The target is a xylose isomerase-like TIM barrel domain-containing protein from a Planctomycetaceae bacterium.

Target sequence: MRIMVVMPTAATLPLIERKVAEYDIAVAVHNHGPGDKHFPTPGSAYDKIKNLDPRVGLCVDVGHTVRYGDDPYAAIEACADRVYDFHLKDVTSATAKGTTTILGRGVIDMPRLFRTLRKINYPGVLAFEYESEANDPLASVAESAGYARGILAGLDA

Starting nanobody, numbered sequentially along the chain: QVQLVESGGGLVQAGDSLRLACAASGITSRINAMGWFRQAPGKEREYIARINWVIGNTYYADSVKGRYTISRDNAKNTAYLQMNSLKPEDTANYYCAARLRSYTRDYEEDYDYWGQGTQVTVSS

The two are predicted to dock like this:
Amino acid sequence: MRIMVVMPTAATLPLIERKVAEYDIAVAVHNHGPGDKHFPTPGSAYDKIKNLDPRVGLCVDVGHTVRYGDDPYAAIEACADRVYDFHLKDVTSATAKGTTTILGRGVIDMPRLFRTLRKINYPGVLAFEYESEANDPLASVAESAGYARGILAGLDA
Amino acid sequence: QVQLVESGGGLVQAGDSLRLACAASGITSRINAMGWFRQAPGKEREYIARINWVIGNTYYADSVKGRYTISRDNAKNTAYLQMNSLKPEDTANYYCAARLRSYTRDYEEDYDYWGQGTQVTVSS
């Protein structure tokens, strides 16, 4: 089944529900953090979708969740049965002013995050999102990938 | 409406393996999760395993973890329960169940549709 990431409003959720049924697709509602009037956190989206067609789920953005001031680990566990996609990124601060940074250089407890994903048995592809600095994006991606592989190797040991 | 039909039960020896199937029909696209429960004589019905019907992540009760595997074939609308290293204590009537709504728990009252059950008997 194909999963499409969407950014709806509460008012457009009924249309989204009709479209998942019409096309037999899954959608994942993406949270956008501070300044998003509709779904700033995973929990805010979950509360609106948990009784809708099960093909309507969540794309959890950990960076935006942390920037809003929410606990991303608790949010993931509370919404676990509807987490269909996941944006992995690190952020410089747990405030609206936080920006994307290299995994391991930010404020997110990445070992705890990966343990949380394993606890819910998340089967999806973990794509990390790095809004790369224009000067050296390859080095930044390589460092983030190496850091993530190191954590995963440590959890497997 | 969802209808569930279990199959694959029977009499086996301790240490054997057995695979149960649960074929779903009707409005199966609305299923949030499929689960297996069991009830031994004189006992309460016990949660065993659950599989999310959309993305396929799986959950297990501690009593069967490592010995049982839940899986699915969405083309056949069928959930499976692979049971390995069976013990006499696994003797029970096994029920397939489907739920339509999201929960963070595995209570039997949260499941909307049930099969009639299939008996598994494990002799020593």

All structures and effects on binding described here are computed predictions, not measurements.

## Candidate 1: I31P and Y59F

Mutating I31 in CDR1 and Y59 in CDR2 together is predicted to destabilize the complex. Position 31 only grazes the target's P54 either way. F59 still rests against the target's I120 but, lacking a hydroxyl, loses the hydrogen bond to its backbone. The binder's R30 also shifts from the target's D53 toward D24 and R55. Either mutation could be responsible.

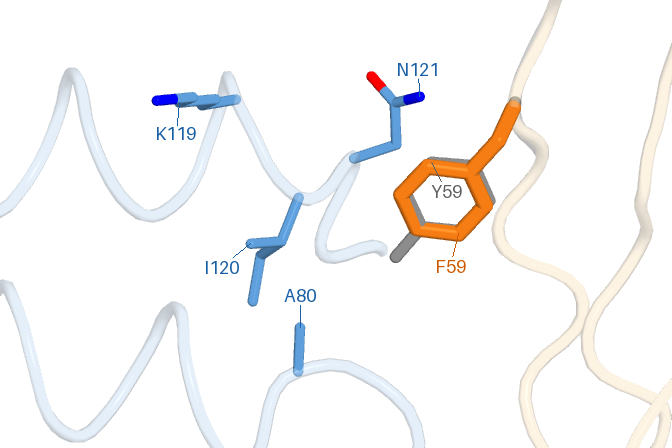
Y59F beside target residues K119, I120 and N121, with the old side chain in gray, the new one in orange and the target in blue. Dashes in these pictures mark polar contacts in a single prediction; some don't hold up in repeat predictions, and the text doesn't count them.

## Candidate 2: S102G

This CDR3 mutation is predicted to destabilize the complex. Serine hydrogen-bonds to the target's D81 and R82, while glycine makes only glancing contact. The neighboring Y103 loses its backbone hydrogen bond to D81 too, suggesting that the serine helps hold CDR3 in place.

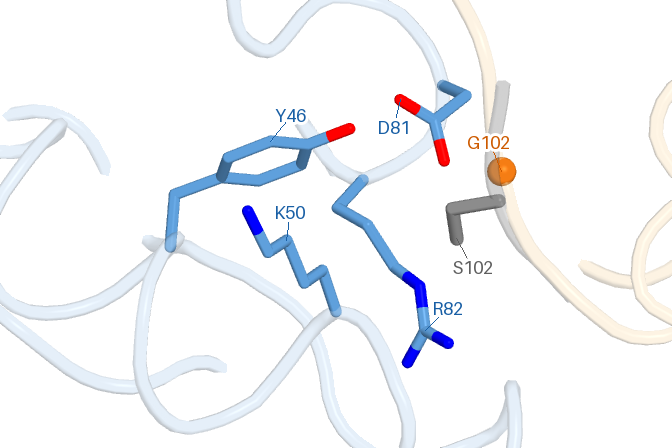
S102G with target residues Y46, K50, D81 and R82.

## Candidate 3: S29Q and N57D

With S29Q in CDR1 and N57D in CDR2, the complex is predicted to be far less stable, and no reliable pose emerges. S29 sits at the fringe of the interface, whereas N57 hydrogen-bonds to the backbone of the target's I120. Aspartate cannot donate such a bond, a plausible cause, though S29Q may contribute.

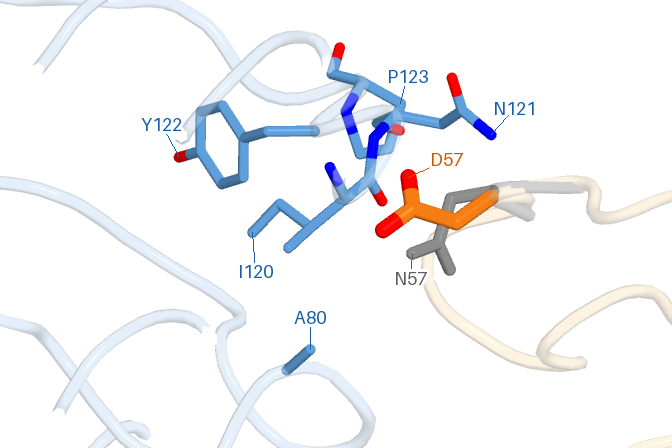
N57D laid onto the earlier design's pose, near target residues I120, N121 and P123.

## Candidate 4: Y103G

Removing this CDR3 side chain is predicted to stabilize the complex. Position 103 bonds to the target's D81 through its backbone, which glycine preserves. The binder's T104 now reaches the target's A80, and its N32 meets P54. Shedding the ring may let the loops settle closer. This candidate becomes the current lead.

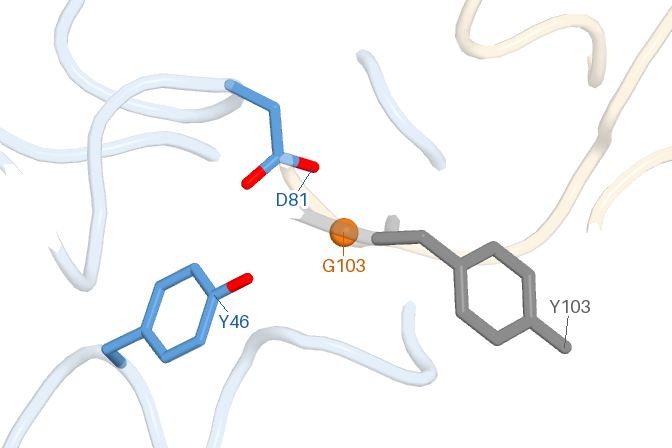
Y103G with target residues Y46 and D81.

## Candidate 5: S29N

Predicted stability is essentially unchanged by this CDR1 mutation. Serine skims the target's D53, P54 and R55, and asparagine leans more firmly on R55 to no apparent benefit. The current lead keeps S29.

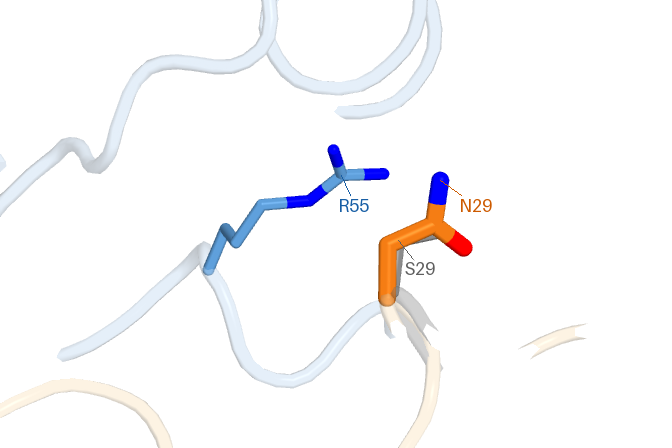
S29N beside the target's R55.

## Candidate 6: R30Y and Y59F

Pairing R30Y in CDR1 with Y59F in CDR2 is predicted to stabilize the complex. In the current lead, R30 forms salt bridges with the target's E17 and D53. Tyrosine instead lies against M1, P54 and R55, where a flat ring can cover proline and the long arginine side chain.

F59 keeps its contact with the target's I120 but gives up the hydrogen bond. The binder's I55 gains the target's Y122, while its N52 loses a bond to the D81 backbone. Neither mutation is tested alone, so the credit stays with the pair, and both enter the current lead.

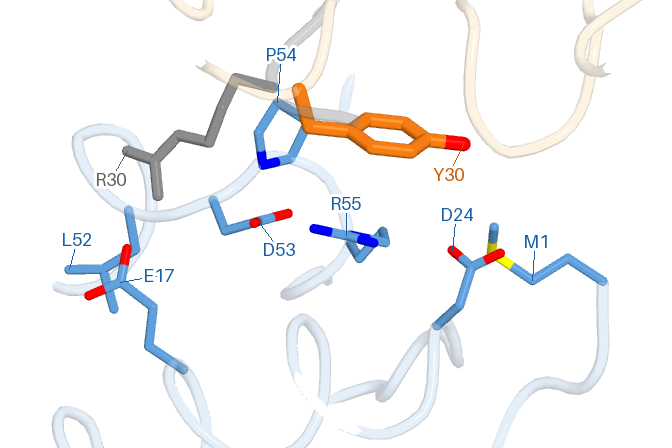
R30Y with target residues M1, E17, D53, P54 and R55.

## Candidate 7: T104K

A large predicted destabilization follows this CDR3 mutation. Threonine fits against the target's A80, but lysine only brushes E77, forming no salt bridge. The binder's N32 loses a hydrogen bond to D81, and its N57 lets go of I120 and N121. The long side chain seems to unseat the neighboring loops.

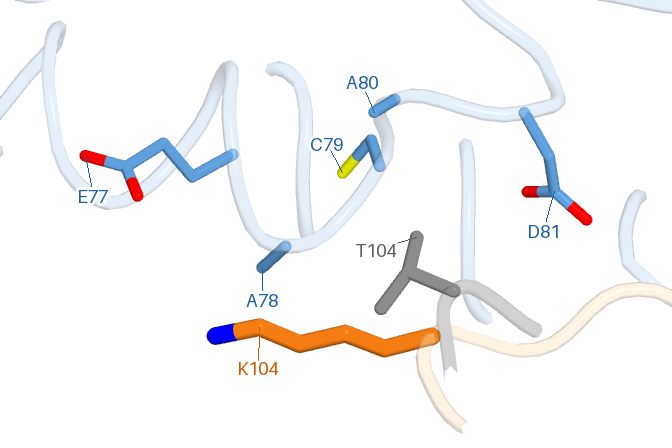
T104K with target residues E77, A80 and D81.

## Candidate 8: N32V

Valine at this CDR1 position is predicted to destabilize the complex. It touches the target's P54 as asparagine does, but cannot hydrogen-bond to D81. The binder's Y30 also slips off M1 and R55, so the polar bond may help position CDR1.

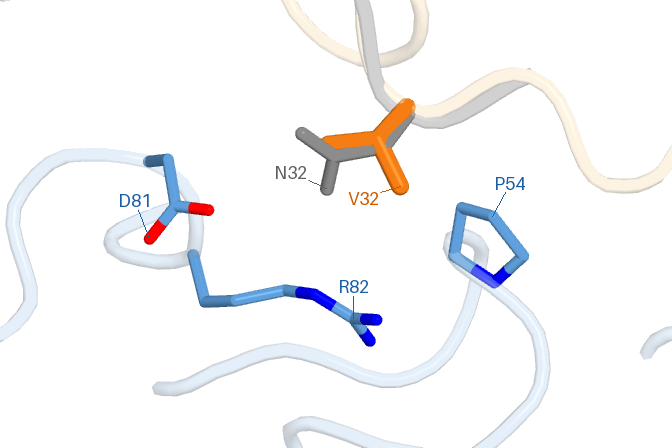
N32V with target residues P54, D81 and R82.

## Candidate 9: I55F and F59L

These CDR2 mutations together lower the predicted stability of the complex. F55 keeps isoleucine's contacts with the target's Y84, Y122 and P123 and extends to I3 and G124. L59, however, loses I120, and the binder's N32 and N57 lose their hydrogen bonds to D81 and I120. Crowding at 55 or weaker packing at 59 could each explain the result.

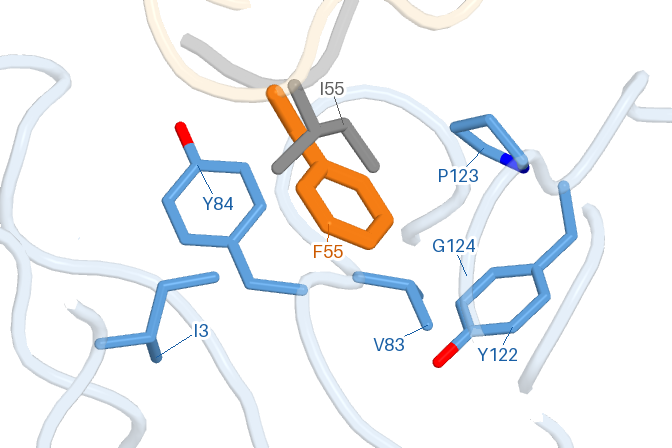
I55F with target residues I3, Y84, Y122, P123 and G124.

## Candidate 10: I55V and G103K

Combining I55V in CDR2 with G103K in CDR3 is predicted to destabilize the complex sharply. The shorter valine no longer reaches the target's Y122, and K103 loses the backbone bond to D81. The binder's Y30 also comes away from its patch. Poor tolerance of bulk at 103 would fit Candidate 4, but valine may share the blame.

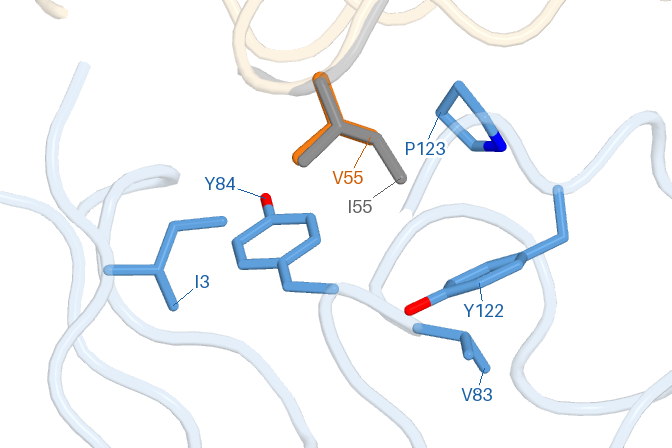
I55V with target residues Y84, Y122 and P123.

## Candidate 11: Y30Q and N57S

The complex is predicted to be much less stable with these CDR1 and CDR2 mutations. Glutamine retains only a faint touch on the target's P54, where tyrosine spans M1, P54 and R55. Serine keeps P123 but loses N121 and the bond to I120, probably because it is too short. The two effects cannot be separated.

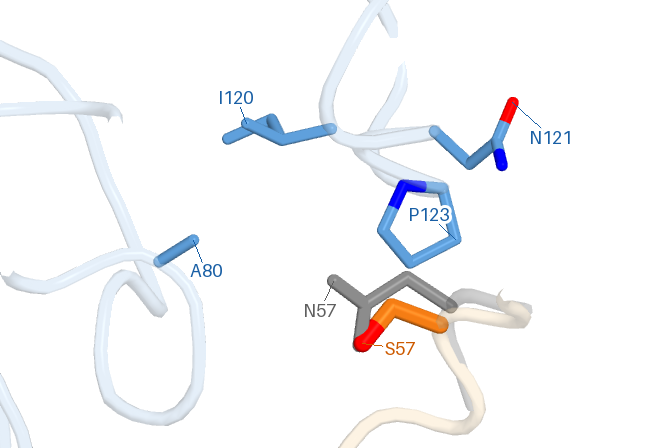
N57S with target residues I120, N121 and P123.

## Candidate 12: Y30L and N57G

This pair at the same positions is also predicted to destabilize the complex severely. Leucine hardly meets the target's P54, hinting that hydrophobicity alone cannot replace the ring. Glycine has no side chain to bond with I120 and only skims N121 and P123. The binder's N32 and T104 lose contacts with D81 and A80 as well.

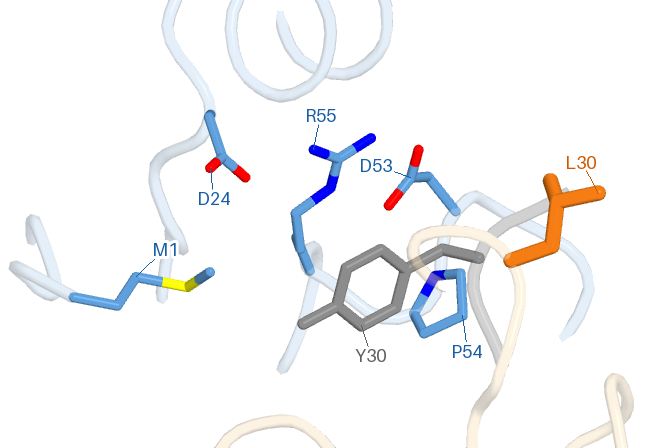
Y30L with target residues M1, P54 and R55.

## Candidate 13: I55L

Moving a methyl branch in CDR2 is predicted to stabilize the complex. Leucine meets the same target residues as isoleucine: Y84, Y122 and P123. The binder's F59 gains N121 and its T104 gains D81, although Y30 leaves M1. Leucine's shape may seat the binder better, but its own contacts do not reveal why. L55 joins the current lead.

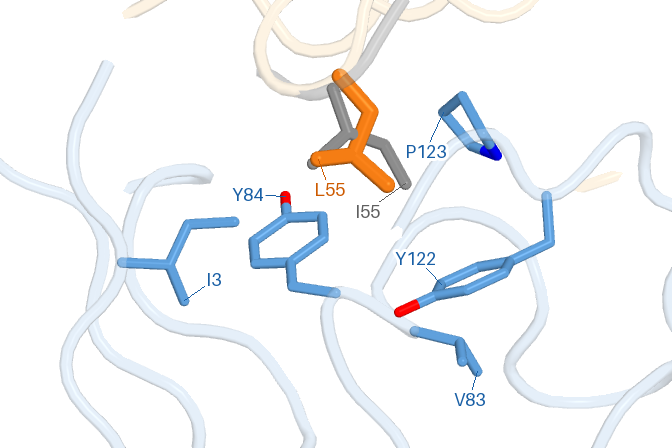
I55L with target residues Y84, Y122 and P123.

## Candidate 14: Y30N and I31V

Predicted stability falls steeply with these CDR1 mutations. Asparagine gives up tyrosine's packing against the target's P54 and R55, and the binder's N32 loses P54 too. Position 31 remains marginal, so the missing ring is the likelier cause, though it is not isolated.

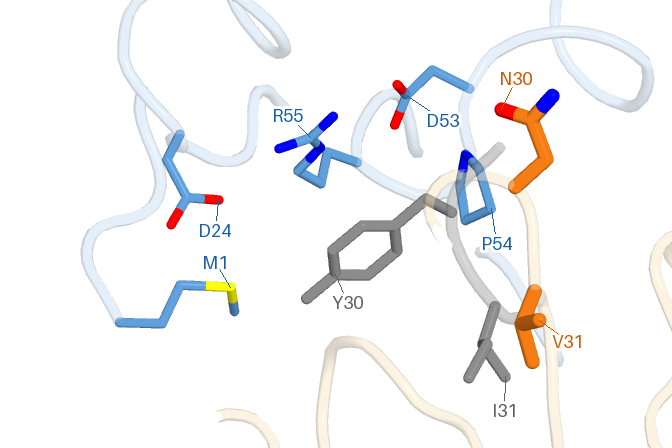
Y30N and I31V near target residues D53, P54 and R55.

## Candidate 15: N57R

Arginine at this CDR2 position is predicted to destabilize the complex. It keeps the hydrogen bond to the target's I120 backbone and adds one to A80, but loses P123. Meanwhile the binder's L55 leaves Y122 and its N32 stops bonding to D81. Size apparently matters here alongside the ability to donate a hydrogen bond.

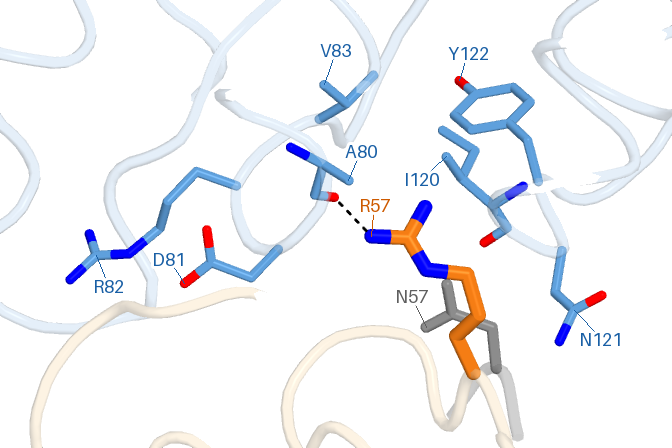
N57R with target residues A80, I120 and N121.

## Candidate 16: L55P and S102A

Together, L55P in CDR2 and S102A in CDR3 are predicted to destabilize the complex greatly, leaving no trustworthy pose. Proline replaces the leucine lying against the target's Y84, Y122 and P123, and may distort the loop. Alanine lacks the hydroxyl of a serine that, in the current lead, bonds to D81, R82 and the K50 backbone. Either change could be costly.

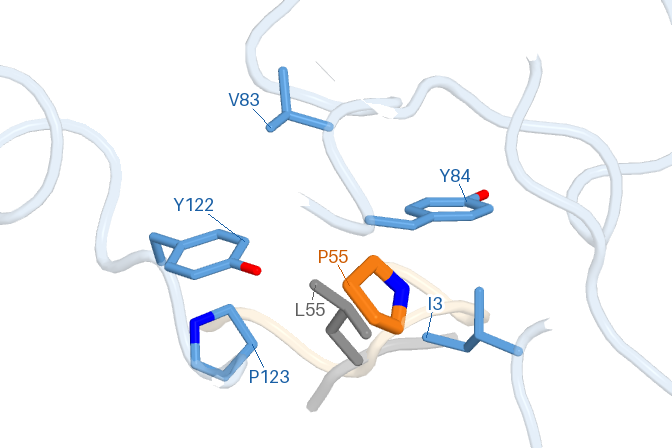
L55P with target residues Y84, Y122 and P123.

## What the target wants

The best design overall is Candidate 13, carrying R30Y, I55L, Y59F and Y103G. Its interface is modelled with confidence, and its complex is predicted to be far more stable than the starting one.

Final sequence: QVQLVESGGGLVQAGDSLRLACAASGITSYINAMGWFRQAPGKEREYIARINWVLGNTFYADSVKGRYTISRDNAKNTAYLQMNSLKPEDTANYYCAARLRSGTRDYEEDYDYWGQGTQVTVSS

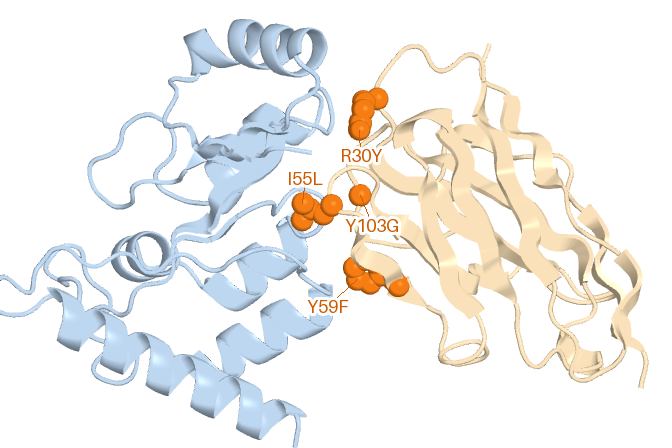
The final complex, with the target in pale blue, the binder in pale orange and the mutated side chains as orange spheres.

The predictions favor small polar and compact residues around the target's D81: asparagine at binder position 32 and serine at 102 for hydrogen bonds, glycine at 103 bonding through its backbone, and threonine at 104 against A80.

In CDR2, they favor leucine at 55 against the target's Y84, Y122 and P123, with V54 alongside. Asparagine at 57 bonds to the I120 backbone, and the backbone of T58 bonds to N121. Aromatic rings at 59, against I120, and at 30, over P54 and R55, complete the interface, although the evidence for both comes from paired mutations.

The predictions argue against long side chains at 57, 103 and 104, and against removing the hydrogen-bonding groups at 32, 57 and 102. Extra contacts at one position appear to be worth little when they pull neighboring residues off the target.